We begin with a nanobody modelled against a VRR-NUC domain-containing protein from Bacillota, lying across the target's strands and reaching the neighbouring helices.

The target sequence, possibly one domain of the protein, is: MREKDIQNEIRLALNPYAVVFRINVGTFMSETGQFVSTGVPRGFSDLFGVRKSDGKAFFIEVKNEKGRTSKYQDNFLEQMRKNNAIVGVARSGEEAVRIIKEGI

The starting nanobody is: QVQLQESGGGLVQPGGSLRLSCAASGSTFIILLMGWYRQPPGKQREWVATISIDGTIDYADSVKGRFAISRDNAKNTVYLQMNDLKPEDTAVYYCNALTFLGASWGQGTQVTVSS

Predicted starting complex, target first:
Amino acid sequence: MREKDIQNEIRLALNPYAVVFRINVGTFMSETGQFVSTGVPRGFSDLFGVRKSDGKAFFIEVKNEKGRTSKYQDNFLEQMRKNNAIVGVARSGEEAVRIIKEGI
Amino acid sequence: QVQLQESGGGLVQPGGSLRLSCAASGSTFIILLMGWYRQPPGKQREWVATISIDGTIDYADSVKGRFAISRDNAKNTVYLQMNDLKPEDTAVYYCNALTFLGASWGQGTQVTVSS
């Protein structure tokens, strides 16, 4: 099972609860020169956005059943968690919805 | 920390228009998302519209076709053009911005649509 198929499943499942965006690497890099200079883009999550109910930010790394997060992905999610974002690793639409609905 | 300042609220008759602005200032930050939320009297804050740094937009169903969000990345400013206003659009409108350091909120601007 491919990660991009799981990403699409997750985007559809989240739509009632969250406003969901992807990183466009080319546009993001050109608009975020500071980002490149700091190295922060390593580990940036596949999906990000805001919860519709309260505007709380989220970052979700998408993995298939066999996929594992890298140290860069783990570090990025931890930094976003410290900055009061909802964070998680999701392997299905159902799991992603749970992360968003249960996030505090 | 990003500071957000809304403007453009006011009193308008049903069917009228208003344009809200929200300017972001502070230390240099990459602003991933800018958007608008609103809190109607006696209700919880609800999402209205969001625009990403790459220009991707999403709207709440209740405002599609009537509201238009736009963003000037050079000025770190987001706009909300509100047309065909209805009494149910009455609310305090809050600007929101997301950076890698977290989300920031403005203090809000009152929009009143009197019937």

Residues are numbered sequentially along each chain, without an antibody numbering scheme. All structures and binding effects here are computed, and only experiments could confirm them.

The nanobody's CDR1 sets L32 and L33 against target phenylalanines, while CDR2 gathers around target F21. In CDR3, F100 nestles among target F28, F44, F76 and M80, and its backbone hydrogen-bonds to target N83. Framework residues Y37, W47 and W105 also meet the target.

Our first mutant is L32→G + L101→I + G102→I. Binder L32 rests on target F28, F48 and F59, while the other two graze target N83. The predicted result is a large loss of affinity. No reliable pose emerges. Stripping a leucine from an aromatic patch could be costly, but so could the CDR3 changes.

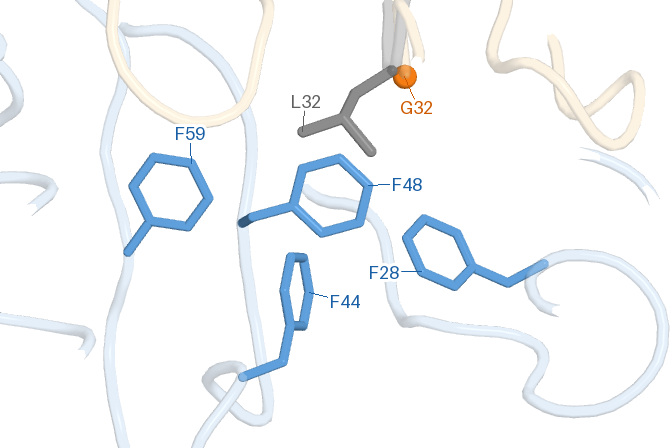
L32→G overlaid on the earlier pose near target F28, F44, F48 and F59, with the old side chain gray, the new one orange and target residues blue. The close-ups each come from a single predicted structure, whose polar contacts are dashed; the text counts only contacts that most of the models share.

Next comes S52→G + I53→T, where the serine touches target F21 and the isoleucine target E31. Binding is predicted to weaken. Glycine hardly reaches F21, threonine finds no steady partner, and binder F100 loses target F76, M80 and N83. Trimming CDR2 may loosen the fit well beyond that loop.

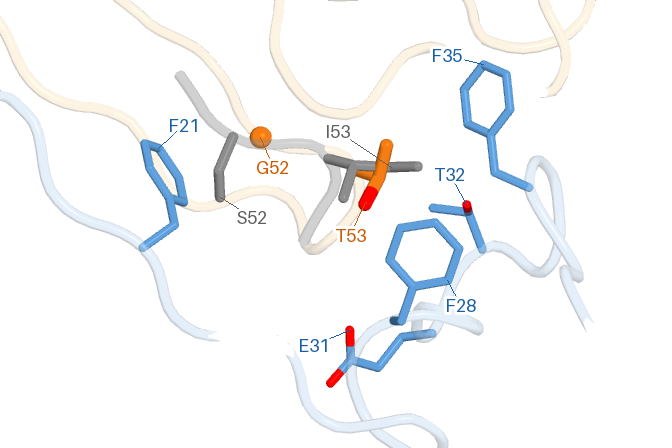
S52→G and I53→T near target F21, F28 and E31.

Now take S52→Y + D54→Y + L101→I. The old residues meet target F21, T27 and, faintly, N83. With these substitutions, the complex is expected to be far less stable. It has no dependable pose. Two tyrosines may crowd CDR2, though position 101 could also be responsible.

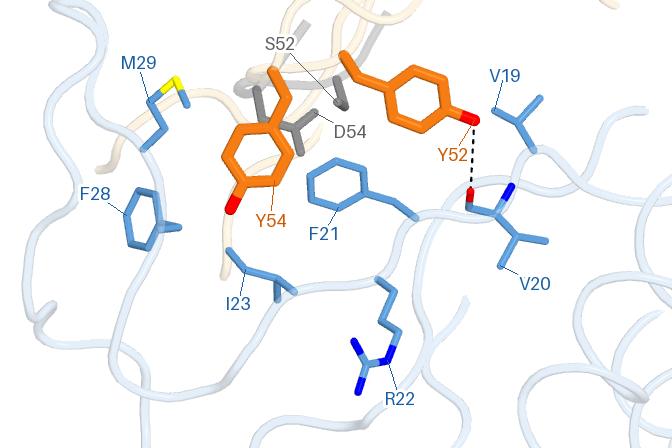
S52→Y and D54→Y near target F21, R22, I23 and F28.

In T50→S + G102→V, the threonine lies on target F21 and the glycine skims target N83. Predicted affinity turns out much lower. Again the placement is uncertain. Serine removes a methyl group beside an aromatic ring, and valine restricts a flexible backbone; either might matter.

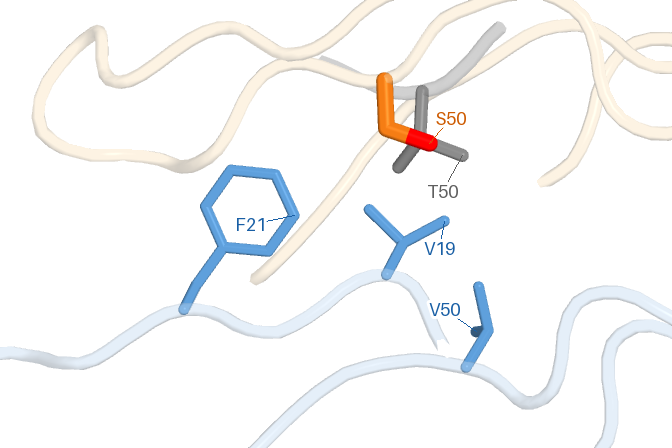
T50→S near target V19, F21 and V50.

Consider S52→I + D58→E, at residues touching target F21 and V19 respectively. This mutant brings a predicted gain and becomes the best design so far. Isoleucine spans target F21 and F48, and glutamate reaches both V19 and F21. Binder L33 adds target V50, while L32 trades target F28 for F44. Both longer side chains plausibly cover more of this nonpolar surface.

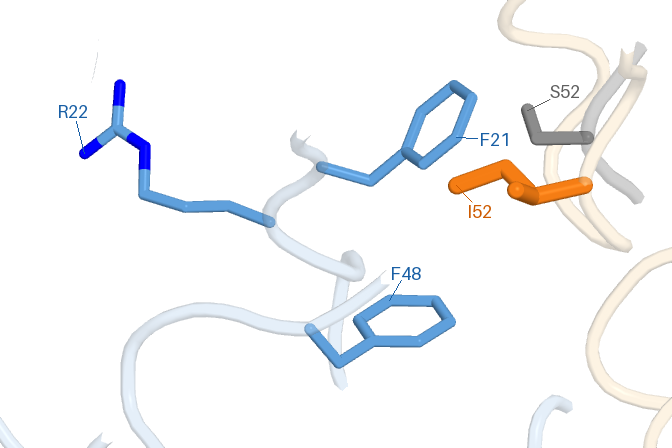
S52→I near target F21, R22 and F48.

On that background we try T56→D + F100→L. The threonine touches target F21, and the phenylalanine now sits among target V40, P41, F44, F76 and M80. Binding is predicted to improve, so both substitutions carry forward. Aspartate stays on F21. Leucine keeps P41, F76, M80 and the backbone bond to N83, so an aromatic ring seems unnecessary here. The contacts do not explain the gain itself.

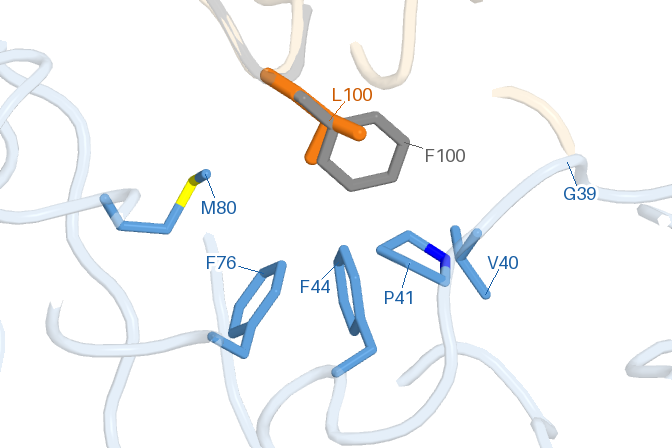
F100→L near target P41, F44, F76 and M80.

Then comes N96→Y + L100→I. The asparagine brushes target V50 and G55, and the leucine contacts target P41, F76 and M80. The modelled complex is about as stable as before, and we keep the previous design. Tyrosine settles on V50, but isoleucine gives up F76 and binder L33 leaves target F21. Gains and losses may cancel.

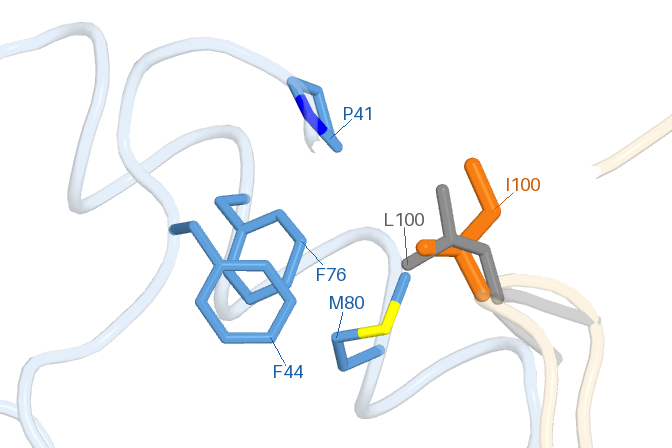
L100→I near target P41, F44, F76 and M80.

With I52→K + I57→W, we replace one isoleucine lying on target F21 and F48 and another that only grazes F21. Predicted affinity is essentially unchanged, and neither is adopted. Lysine keeps both rings and hydrogen-bonds to the backbone of target R22, while tryptophan remains peripheral. Lysine's long hydrocarbon stem can apparently stand in for isoleucine.

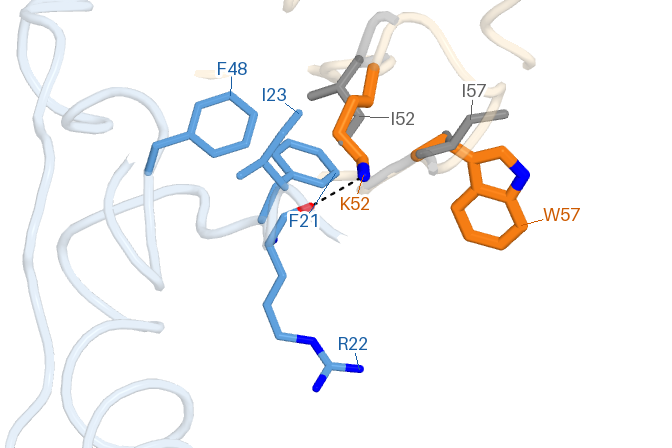
I52→K and I57→W near target F21, R22 and F48.

The next mutant is I53→V + E58→I + G102→E. Binder E58 lies on target V19 and F21; I53 skims target I23 and T38, and G102 target N83. We see a large predicted loss. The pose shifts, and although the new isoleucine adds target V50, binder L33 loses target F21, G49 and V50. One local gain seems a poor exchange for dislodging L33.

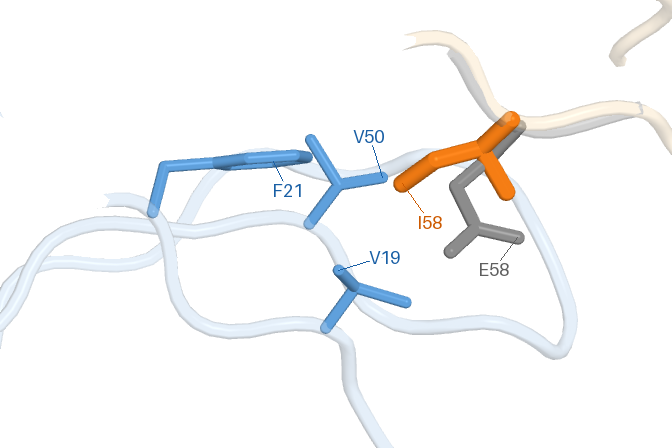
E58→I near target V19, F21 and V50, with the old binder overlaid on the new pose.

Now consider L100→T + G102→S. The leucine contacts target P41, F76 and M80, and the glycine is at the edge of target N83. Binding is predicted to weaken sharply. The nanobody shifts, and threonine keeps only P41, losing the backbone bond to N83 as well. A small polar residue probably suits this greasy pocket poorly, though serine may contribute.

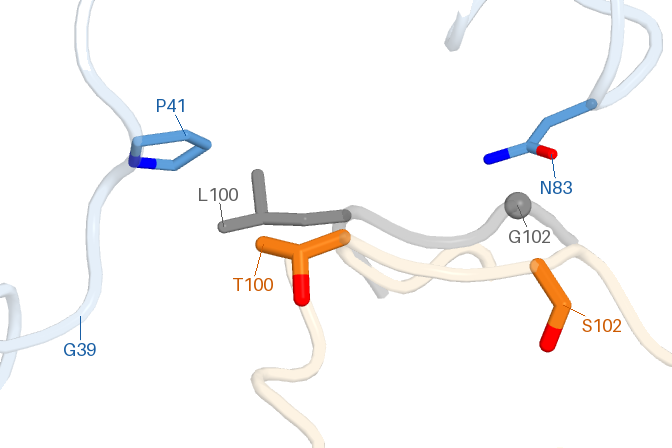
L100→T and G102→S near target G39, P41 and N83, with the old binder overlaid on the new pose.

In I30→L + L100→I + L101→F, binder I30 starts on target G39, L100 in that same pocket, and L101 just touching target N83. Given these changes, the complex should be much less stable in the model. Position 30 loses steady contact, isoleucine keeps M80 and the N83 bond, and phenylalanine finds nothing new. Since L100→I was tolerated in another combination, suspicion leans toward its companions.

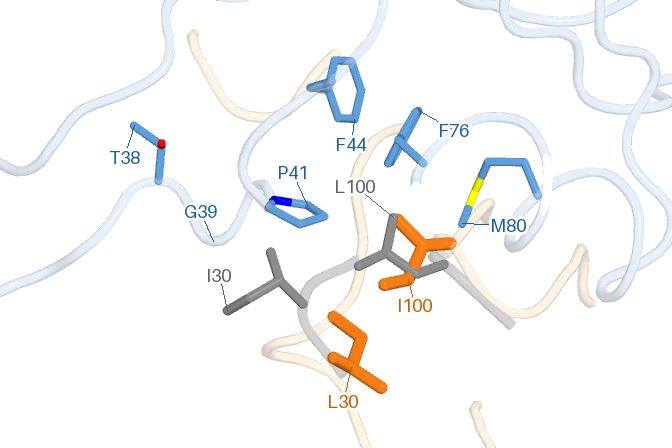
I30→L and L100→I near target G39, P41, F76 and M80.

We move to T50→L + L98→N + A103→T. Binder T50 touches target F21, L98 touches target A57, and A103 has no steady partner. Computed affinity comes out far lower. No convincing pose is found. Crowding at position 50, or a polar amide against A57, could be the cause.

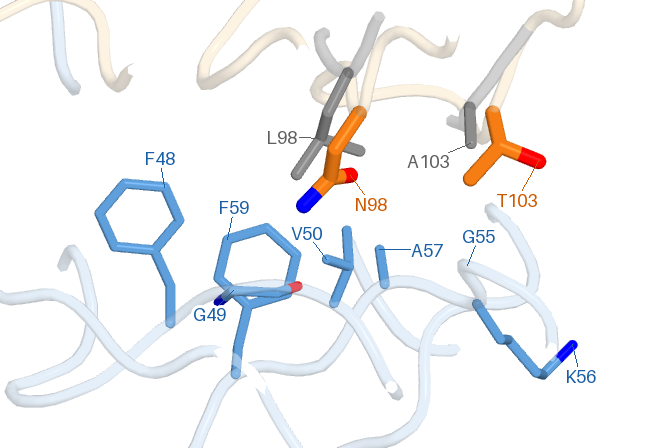
L98→N and A103→T overlaid on the earlier pose near target F48, A57 and F59.

Next is L33→E + L101→I. Binder L33 sits against target F21, F48, G49 and V50, while L101 grazes target N83. The prediction is a large drop in affinity. The pose cannot be trusted. Burying a charge in that nonpolar patch is probably costly, although every mutant carrying L101→I has similarly lacked a reliable pose.

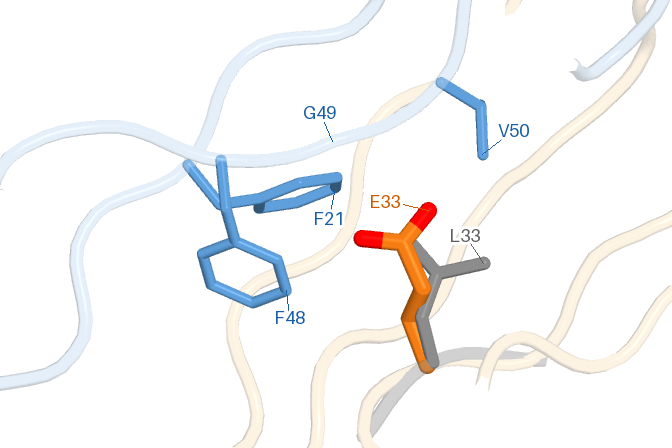
L33→E overlaid on the earlier pose near target F21, F48, G49 and V50.

Take T28→K + I30→P + L101→G. Binder T28 has no steady contact, I30 rests on target G39, and L101 brushes target N83. Predicted binding improves, making this the best design so far. Lysine stays free, proline skims target T38 and G39, and glycine still just reaches N83. The contacts offer no explanation; proline and glycine may help the loops adopt suitable shapes.

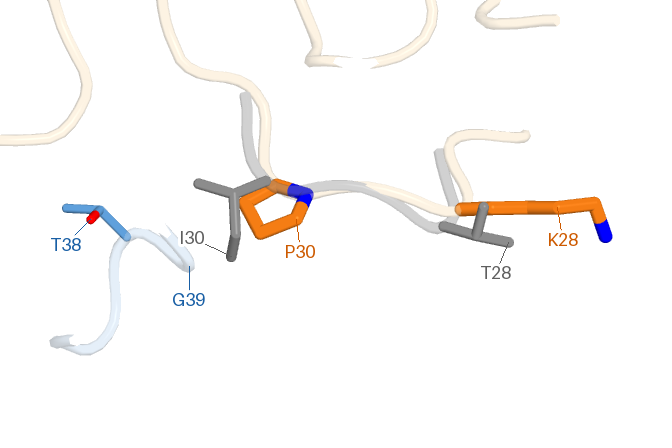
T28→K and I30→P near target T38 and G39.

From there we try I52→A + L100→G. The isoleucine covers target F21 and F48, and the leucine now contacts target P41, F44, F76 and M80. This complex is expected to be far less stable. It yields no reliable pose, plausibly because two separate hydrophobic patches lose their partners at once.

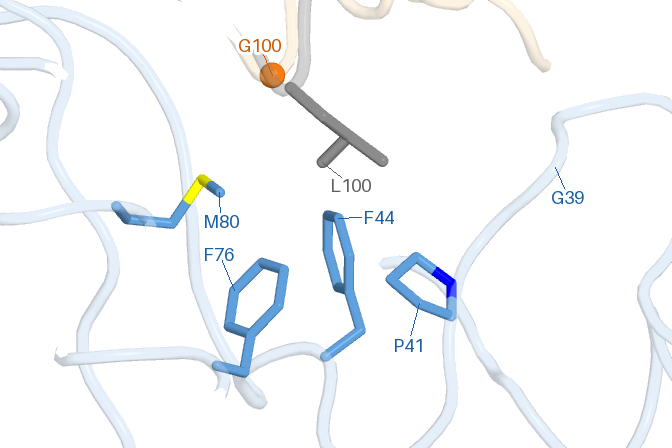
L100→G overlaid on the earlier pose near target P41, F44, F76 and M80.

In D56→V + L100→V, the aspartate lies on target F21 and the leucine occupies that same pocket. Predicted affinity stays about level, and the previous design stands. V56 keeps F21, while V100 retains only M80 and the backbone bond to N83. The pocket seems to tolerate a smaller nonpolar residue, unless valine at 56 is compensating.

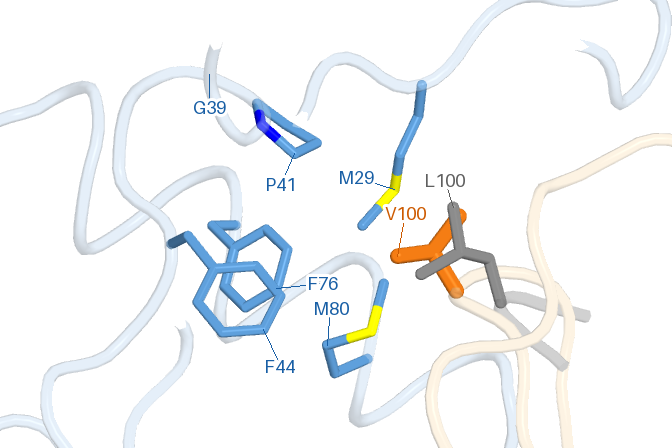
L100→V near target P41, F44, F76 and M80.

Now T50→V + E58→V changes two residues on target F21, the glutamate also touching V19. The model predicts a large loss. Both valines keep those contacts, but binder Y37 loses target K52 and the hydrogen bonds it has been making to the backbone of target R51 and G55. Removing polar groups here may disturb how the framework sits.

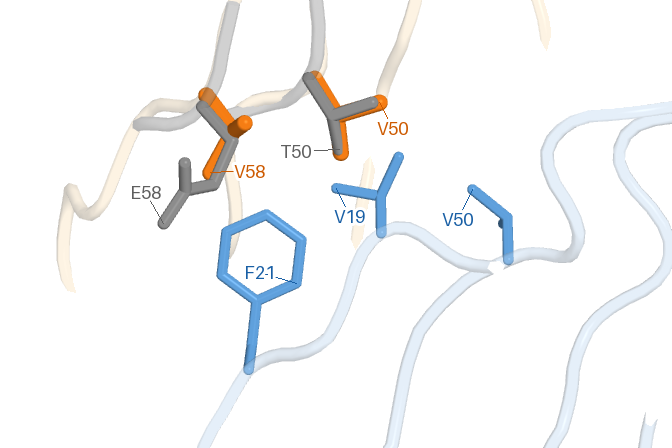
T50→V and E58→V near target V19, F21 and V50.

Consider L33→I + D54→G, where the leucine contacts target F21, G49 and V50, and the aspartate target F28. Binding is predicted to be much weaker. Isoleucine trades F21 for F48, glycine loses steady contact, and binder Y37 loses the same partners as in the previous mutant. Either altered branching at 33 or the missing side chain at 54 could unsettle the interface.

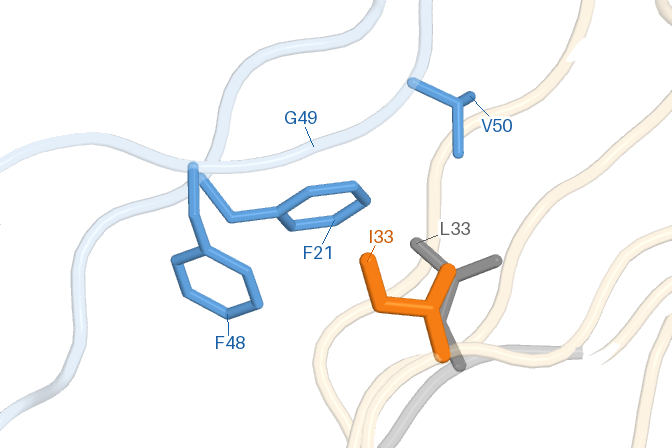
L33→I near target F21, F48, G49 and V50.

The best design overall therefore carries T28→K + I30→P + S52→I + T56→D + D58→E + F100→L + L101→G. It has a confidently modelled interface and is predicted to bind far better than the start.

Its sequence is: QVQLQESGGGLVQPGGSLRLSCAASGSKFPILLMGWYRQPPGKQREWVATIIIDGDIEYADSVKGRFAISRDNAKNTVYLQMNDLKPEDTAVYYCNALTLGGASWGQGTQVTVSS

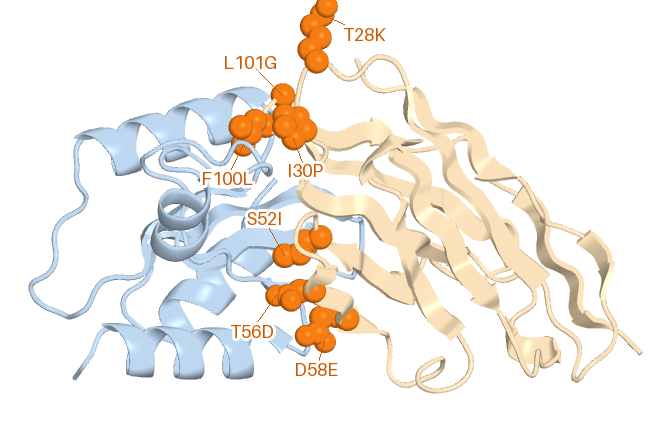
The final complex, with the target pale blue, the binder pale orange and side chains that differ from the start as orange spheres.

So what does this target want? Because the substitutions came in groups, the lessons are inferences. The predictions favor covering the strand surface around target V19, F21, F48 and V50, with binder leucine at 33, threonine at 50, glutamate at 58, and isoleucine or lysine's long stem at 52. Position 56 accepts either aspartate or valine. They also favor a nonpolar residue at binder 100, with leucine in the best design, reaching target P41, F44, F76 and M80 while its backbone bonds to N83.

Around these sites, the favored design keeps binder L32 on target F44, D54 on target F28 and L98 on target A57. Its framework holds on through W47, W105 and the Y37 hydrogen bonds to the target backbone, and it has glycines at 101 and 102. The predictions argue against charge at 33, very small residues or tyrosine at 52, glycine or threonine at 100, and branched hydrophobic residues at 58. Every mutant that replaces T50 or G102 is also predicted to bind much more weakly, so greasier side chains are no general recipe, even on this largely nonpolar surface.